The site considered here on the gliding motility lipoprotein GldH, from Flavobacteriales, poses a mixed chemical problem. It is built largely of β-strands, with loops at its margins, and it sets aromatic and aliphatic side chains among charged ones. A partner has to cover the nonpolar surface without leaving charges or backbone groups buried and unpaired.

The binder is a nanobody of 118 residues. All structures and effects on binding described here are inferred by computation, and none is an experimental observation. Residues are numbered sequentially along each chain rather than by an antibody scheme.

Target sequence: MVQKNIENSLFLILLACALTLTSCDRSRVFESYREVGSAGWHMDSVMTFHWEPSGEHFRYDGFMALRVNAEYSYQNLYVFVDQKYPNGEGRRDTVNYRLAAPSGALLGKGAGAVKEFRLPIFIGGELPGDGEYSISLTHGMRDTQLVGIEDVGFRLALTSGDS

Starting nanobody: QVQLVESGGGLVQPGGSLRLSCVASGFTLDDYLMNWFRQAPGKEREFVAGVDFQNGITYYADSVKGRFTVSRDDAKNTVYLQMNSLKPEDTGVYYCKRLDLYDDSTLWGQGTQVTVSS

The starting design, which is the first working design, meets the target with its three binding loops (CDR1, CDR2 and CDR3) and with framework residues such as Phe37, Phe47 and Trp108.

## Trial 1: position 55

With aspartate in place of Asn55, in CDR2, the modelled interaction gets weaker. The asparagine only grazes the target's Tyr97, Arg98 and Leu119, and the aspartate keeps no consistent contact, although the binder's Gln54 gains packing on Arg98 and a hydrogen bond to its backbone. The contacts do not readily explain the loss. One possibility is that the carboxylate gives up some hydration without finding a partner. Asn55 stays.

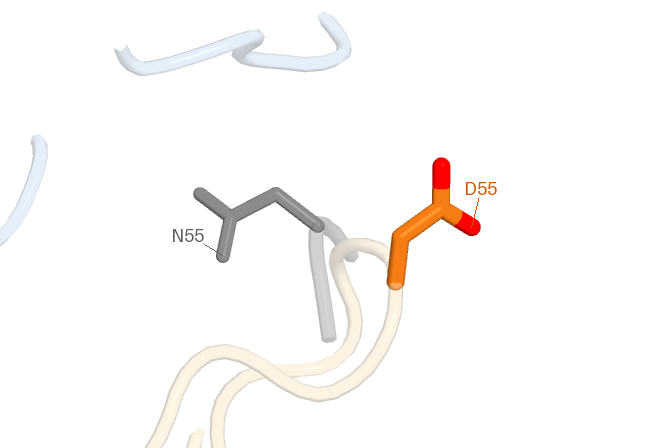
Aspartate in place of Asn55, with the old binder laid onto the new pose and no target residue near enough to draw; close-ups show the old side chain in gray, the new in orange and any target residues in blue. Dashes in these pictures mark polar contacts in a single prediction; the text counts only contacts that most of the models share.

## Trial 2: position 52

Tyrosine in place of Asp52, also in CDR2, is predicted to boost binding greatly. The aspartate hardly reaches the target's Pro120, whereas the tyrosine packs against it, and the binder's Leu101 gains packing on the target's Arg118. Aromatic faces associate well with proline rings, so the benefit plausibly comes from exchanging a charge beside nonpolar surface for a complementary ring. Tyr52 enters the working design.

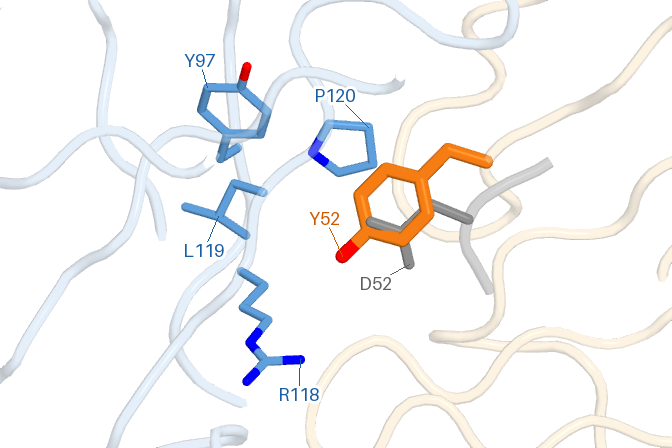
Tyrosine in place of Asp52, with the target's Tyr97, Arg118, Leu119 and Pro120.

## Trial 3: position 33

Proline in place of Leu33, in CDR1, makes the modelled interaction much weaker. The leucine rests on the target's Ile123, a simple pairing of aliphatic groups. With proline, the complex has no reliably predicted arrangement, so its contacts cannot be read. Proline has less reach, restricts the backbone and lacks an amide hydrogen, and any of these could contribute. The working design keeps Leu33.

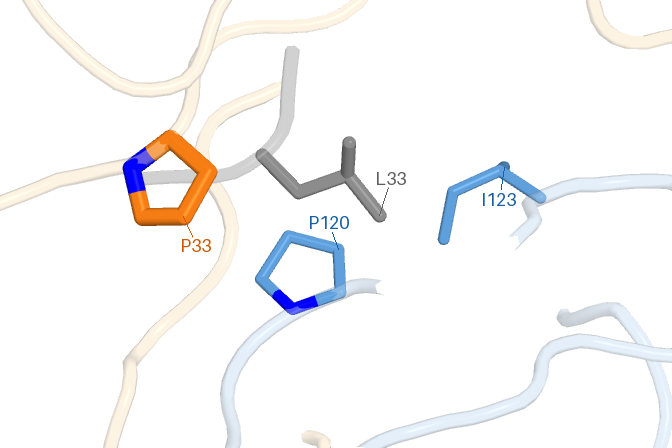
Proline in place of Leu33, with the target's Pro120 and Ile123.

## Trial 4: position 102

When methionine stands in place of Tyr102, in CDR3, the modelled interaction gets stronger. The tyrosine lies against the target's Lys109, Phe117 and Arg118 and makes a backbone hydrogen bond to Arg118. Methionine loses that bond but keeps the packing and extends it to Glu116. A flexible chain may settle among these residues more easily than a broad, rigid ring. Met102 is carried forward.

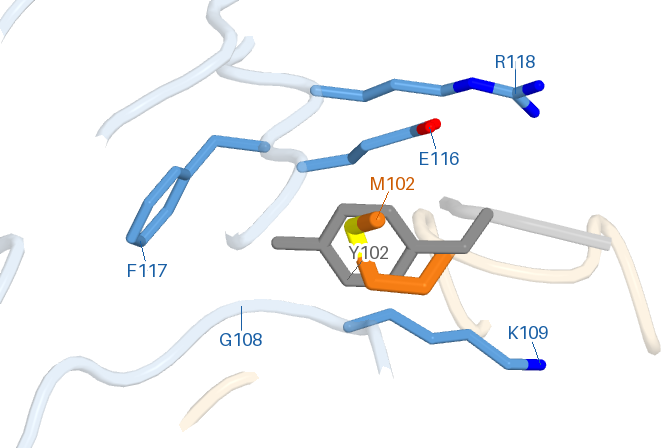
Methionine in place of Tyr102, with the target's Gly108, Lys109, Glu116, Phe117 and Arg118.

## Trial 5: position 101

Threonine in place of Leu101, in CDR3, is predicted to boost binding. Leucine packs against the target's Phe63, Arg118 and Pro120. Threonine retains Phe63 and Pro120 and trades the packing on Arg118 for a hydrogen bond to its backbone, while the binder's Met102 loses touch with Glu116. The smaller size, the new bond or both could be responsible. The working design takes Thr101.

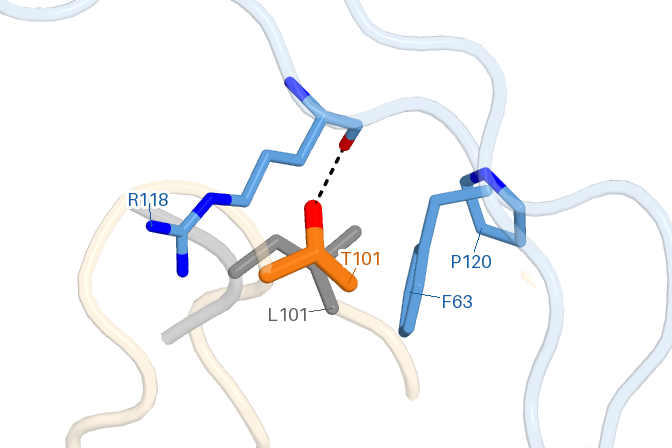
Threonine in place of Leu101, with the target's Phe63, Arg118 and Pro120.

## Trial 6: position 102

Glycine in place of Met102 leaves the modelled interaction about the same. The methionine's packing on the target's Lys109, Phe117 and Arg118 dwindles to a faint contact with the lysine and arginine, while the binder's Asp103 gains a salt bridge to Lys109. That ion pair may compensate, or the packing may be worth little. The earlier gain here may therefore owe more to removing tyrosine than to adding methionine. Met102 remains.

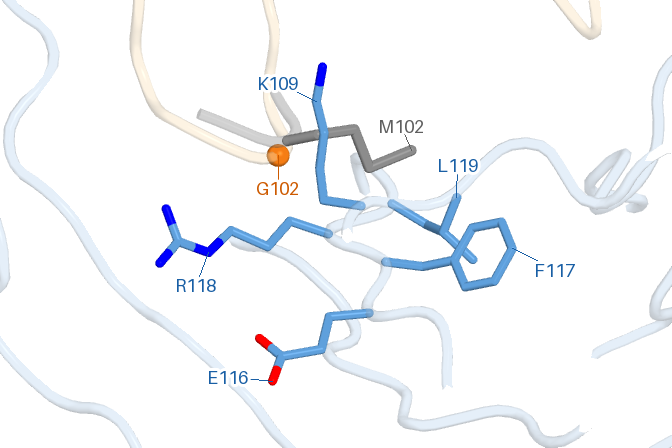
Glycine in place of Met102, with the target's Lys109, Glu116, Phe117, Arg118 and Leu119.

## Trial 7: position 59

Predicted binding is essentially unchanged by phenylalanine in place of Tyr59, in CDR2. Tyrosine packs on the target's Phe122 and Ile123, and phenylalanine touches these along with Pro120 and Ile121. The hydroxyl thus appears dispensable on this nonpolar stretch, and the wider contact brings no evident advantage. The working design retains Tyr59.

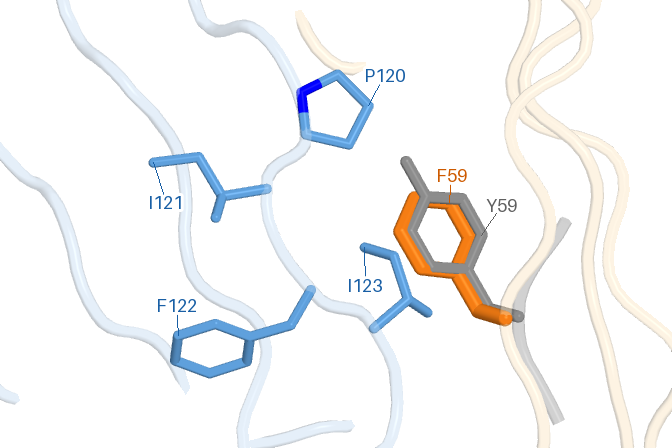
Phenylalanine in place of Tyr59, with the target's Pro120, Ile121, Phe122 and Ile123.

## Trial 8: position 104

With phenylalanine in place of Asp104, in CDR3, the modelled interaction holds roughly steady. Aspartate forms salt bridges with the target's Arg118 and Arg155 but sits near the like charge of Asp25. Phenylalanine gives up both the attraction and the repulsion, and packs on the two arginines and Phe63. Nearby, the binder's Thr101 loses Phe63, and Met102 exchanges Phe117 and Arg118 for Gly108. Arginine can partner either a carboxylate or an aromatic ring, and the gains and losses seem to cancel. Asp104 is kept.

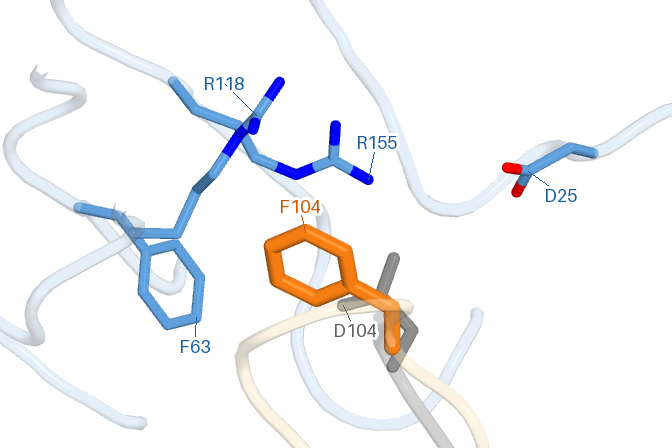
Phenylalanine in place of Asp104, with the target's Asp25, Phe63, Arg118 and Arg155.

## Trial 9: position 101

Arginine in place of Thr101 is predicted to diminish binding sharply. The threonine's packing on the target's Phe63 and Pro120 disappears, and the arginine lies against Arg118, hydrogen bonding to it through its own backbone. New contacts from the binder's Leu99 to Phe63 and from Met102 to Glu116 do not make up the difference. A long cation is probably ill suited to a partly nonpolar niche bordered by another arginine. Thr101 stays.

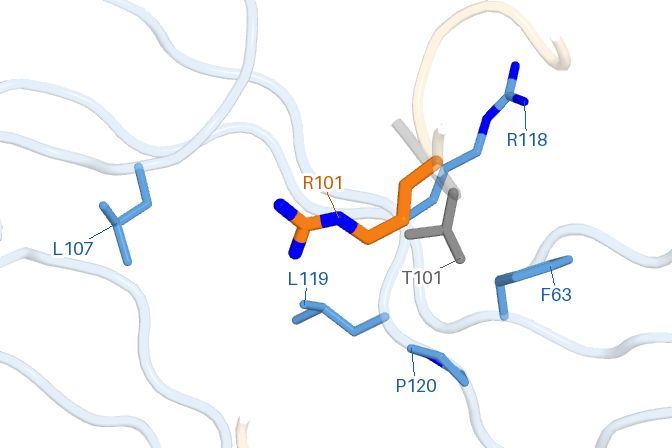
Arginine in place of Thr101, with the target's Phe63, Leu107, Arg118, Leu119 and Pro120.

## Trial 10: position 102

Glutamine in place of Met102 makes little difference to the modelled interaction. It preserves the packing on the target's Lys109, Phe117 and Arg118, and adds hydrogen bonds to the backbone of Glu116 and Arg118, plus one from its own backbone to Arg118. Such bonds replace others made with water, which may be why they yield no net gain. The working design continues with Met102.

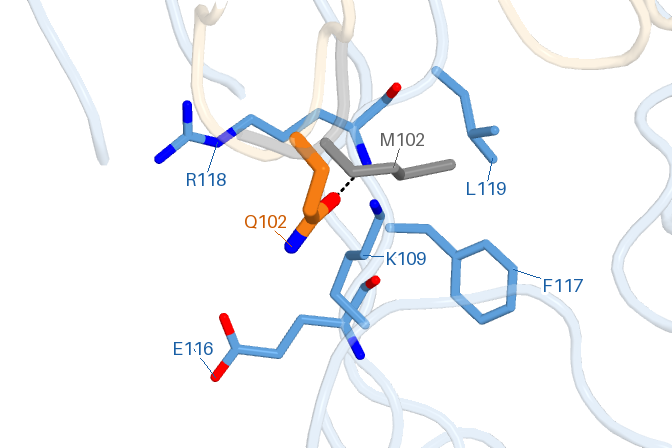
Glutamine in place of Met102, with the target's Lys109, Glu116, Phe117, Arg118 and Leu119.

## Trial 11: position 33

The modelled interaction gets far weaker with aspartate in place of Leu33. As with proline, no dependable pose emerges to replace the one in which leucine meets the target's Ile123. A carboxylate would be costly to bury against that side chain. Two chemically different replacements giving the same result suggest that the leucine's nonpolar reach matters, and it is retained.

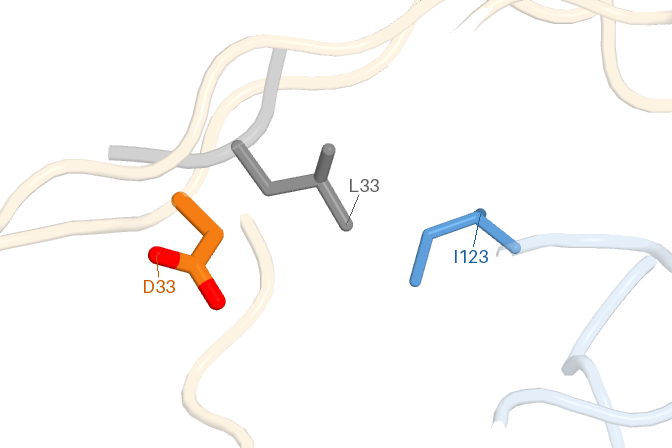
Aspartate in place of Leu33, with the target's Ile123.

## Trial 12: position 54

Arginine in place of Gln54, in CDR2, is predicted to diminish binding. Glutamine packs on the target's Tyr97 and Arg98 and hydrogen bonds to the Arg98 backbone. Arginine packs on Arg98 and Leu107 and bonds to Arg98 through its own backbone, but it brings two positive charges together.

The binder's neighboring residues also rearrange. Asp31 loses its salt bridge to Arg98, Ile57 leaves Val95, and Asn55 shifts its hydrogen bond from the backbone of Asn96 to that of Arg98. Asn55 and Tyr52 gain packing on Tyr97 and Leu119, respectively. Charge repulsion is a likely contributor to the loss, and Gln54 remains.

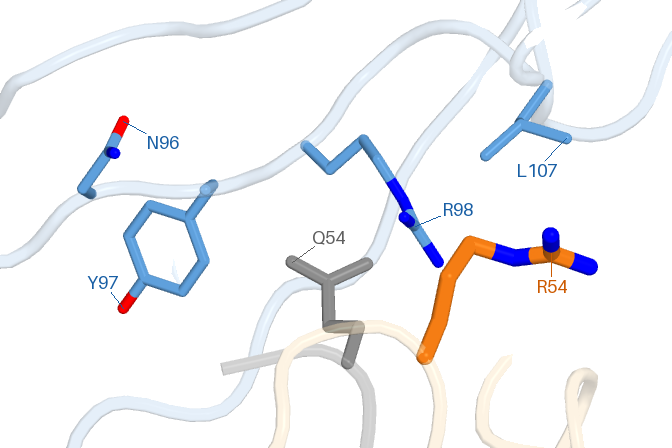
Arginine in place of Gln54, with the target's Asn96, Tyr97, Arg98 and Leu107.

## Trial 13: position 59

Valine in place of Tyr59 makes the modelled interaction much weaker. It touches the target's Ile123 but no longer Phe122, and the binder shifts on the target. The binder's Asp31 loses its salt bridge to Arg98 and its Phe37 leaves Ser160 and Gly161, although Thr101 gains a backbone hydrogen bond to Arg118. Since phenylalanine is tolerated, nonpolar character alone seems insufficient, and the reach of a ring probably helps hold the pose. Tyr59 is kept.

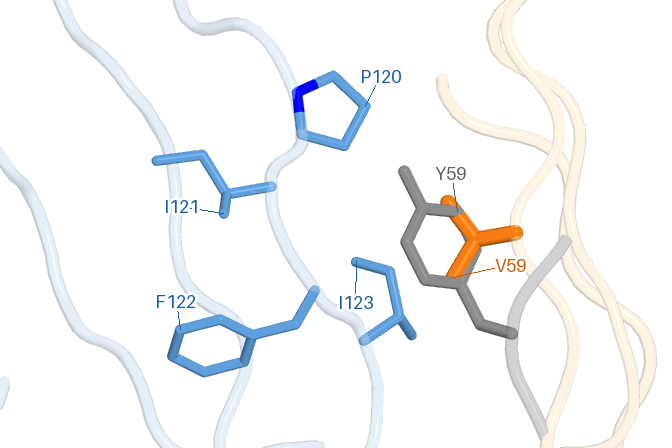
Valine in place of Tyr59, with the target's Pro120, Ile121, Phe122 and Ile123.

## Trial 14: position 31

Serine in place of Asp31, in CDR1, has no appreciable effect on predicted binding. The salt bridge to the target's Arg98 vanishes, and serine finds no lasting contact. Ion pairs open to water often contribute little, which may be the case here. It also suggests that losing this bridge does not by itself explain the two preceding outcomes. Asp31 stays.

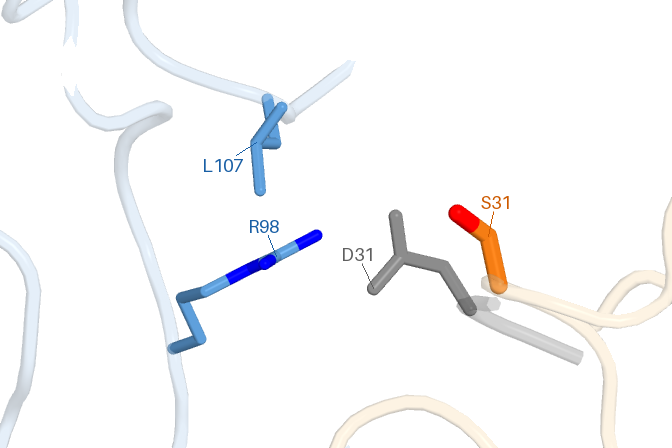
Serine in place of Asp31, with the target's Arg98 and Leu107.

## Trial 15: position 101

With alanine in place of Thr101, the modelled interaction stays much as it is. Alanine loses the target's Pro120 and the side-chain hydrogen bond, but it packs on Phe63 and Arg118 and bonds to Arg118 through its own backbone. The binder's Met102 regains Glu116, and Asp104 loses its salt bridge to Arg118. Because threonine and alanine perform alike while leucine and arginine fare worse, small size appears more important than the hydroxyl. Thr101 is retained.

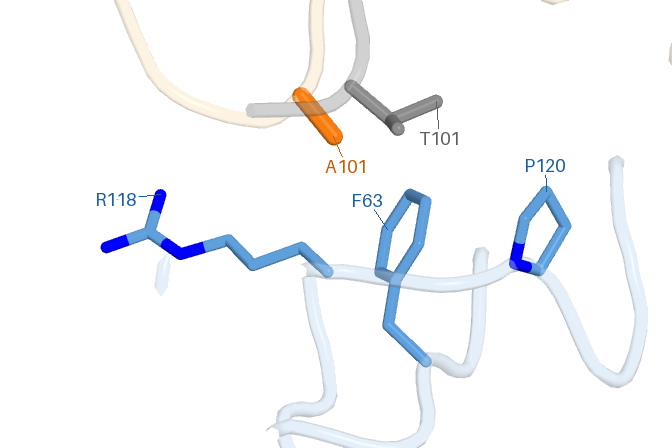
Alanine in place of Thr101, with the target's Phe63, Arg118 and Pro120.

## The resulting design

The best design overall carries tyrosine in place of Asp52, threonine in place of Leu101 and methionine in place of Tyr102. Its modelled interaction is far stronger than that of the starting nanobody, and its interface is predicted with confidence.

Final nanobody: QVQLVESGGGLVQPGGSLRLSCVASGFTLDDYLMNWFRQAPGKEREFVAGVYFQNGITYYADSVKGRFTVSRDDAKNTVYLQMNSLKPEDTGVYYCKRLDTMDDSTLWGQGTQVTVSS

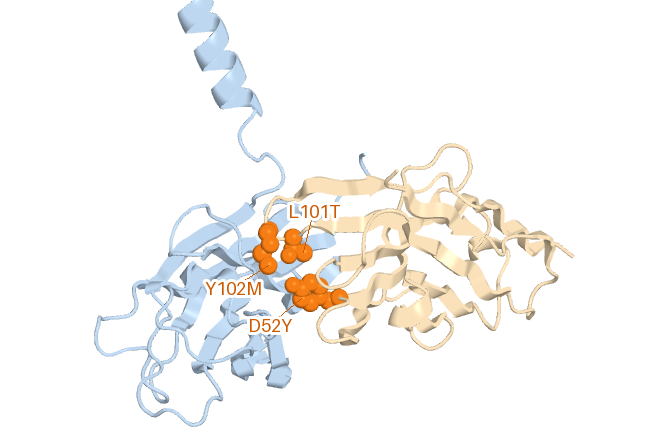
The whole final complex, with the target in pale blue, the binder in pale orange and the side chains that differ from the start as orange spheres.

## What the site asks of a binder

The predictions favor nonpolar coverage of the target's strand from Pro120 to Ile123: tyrosine at binder position 52 against Pro120, leucine at 33 against Ile123, and an aromatic ring at 59 against Phe122 and Ile123. Framework residues extend the interface to the target's Gly124 and Thr159 through Gly161, though their contribution is untested.

Beside the target's Phe63 and Arg118, the predictions favor a small residue at binder position 101. At 102, methionine, glutamine and glycine serve about equally, and methionine is preferred to tyrosine. Neutral amides at 54 and 55 fare better than the charged replacements tried, while the salt bridges from 31 and 104 appear replaceable.

The replacements to avoid, by these predictions, are proline or aspartate at 33, valine at 59, aspartate at 52 or 55, and arginine at 54 or 101, where it meets an arginine of the target.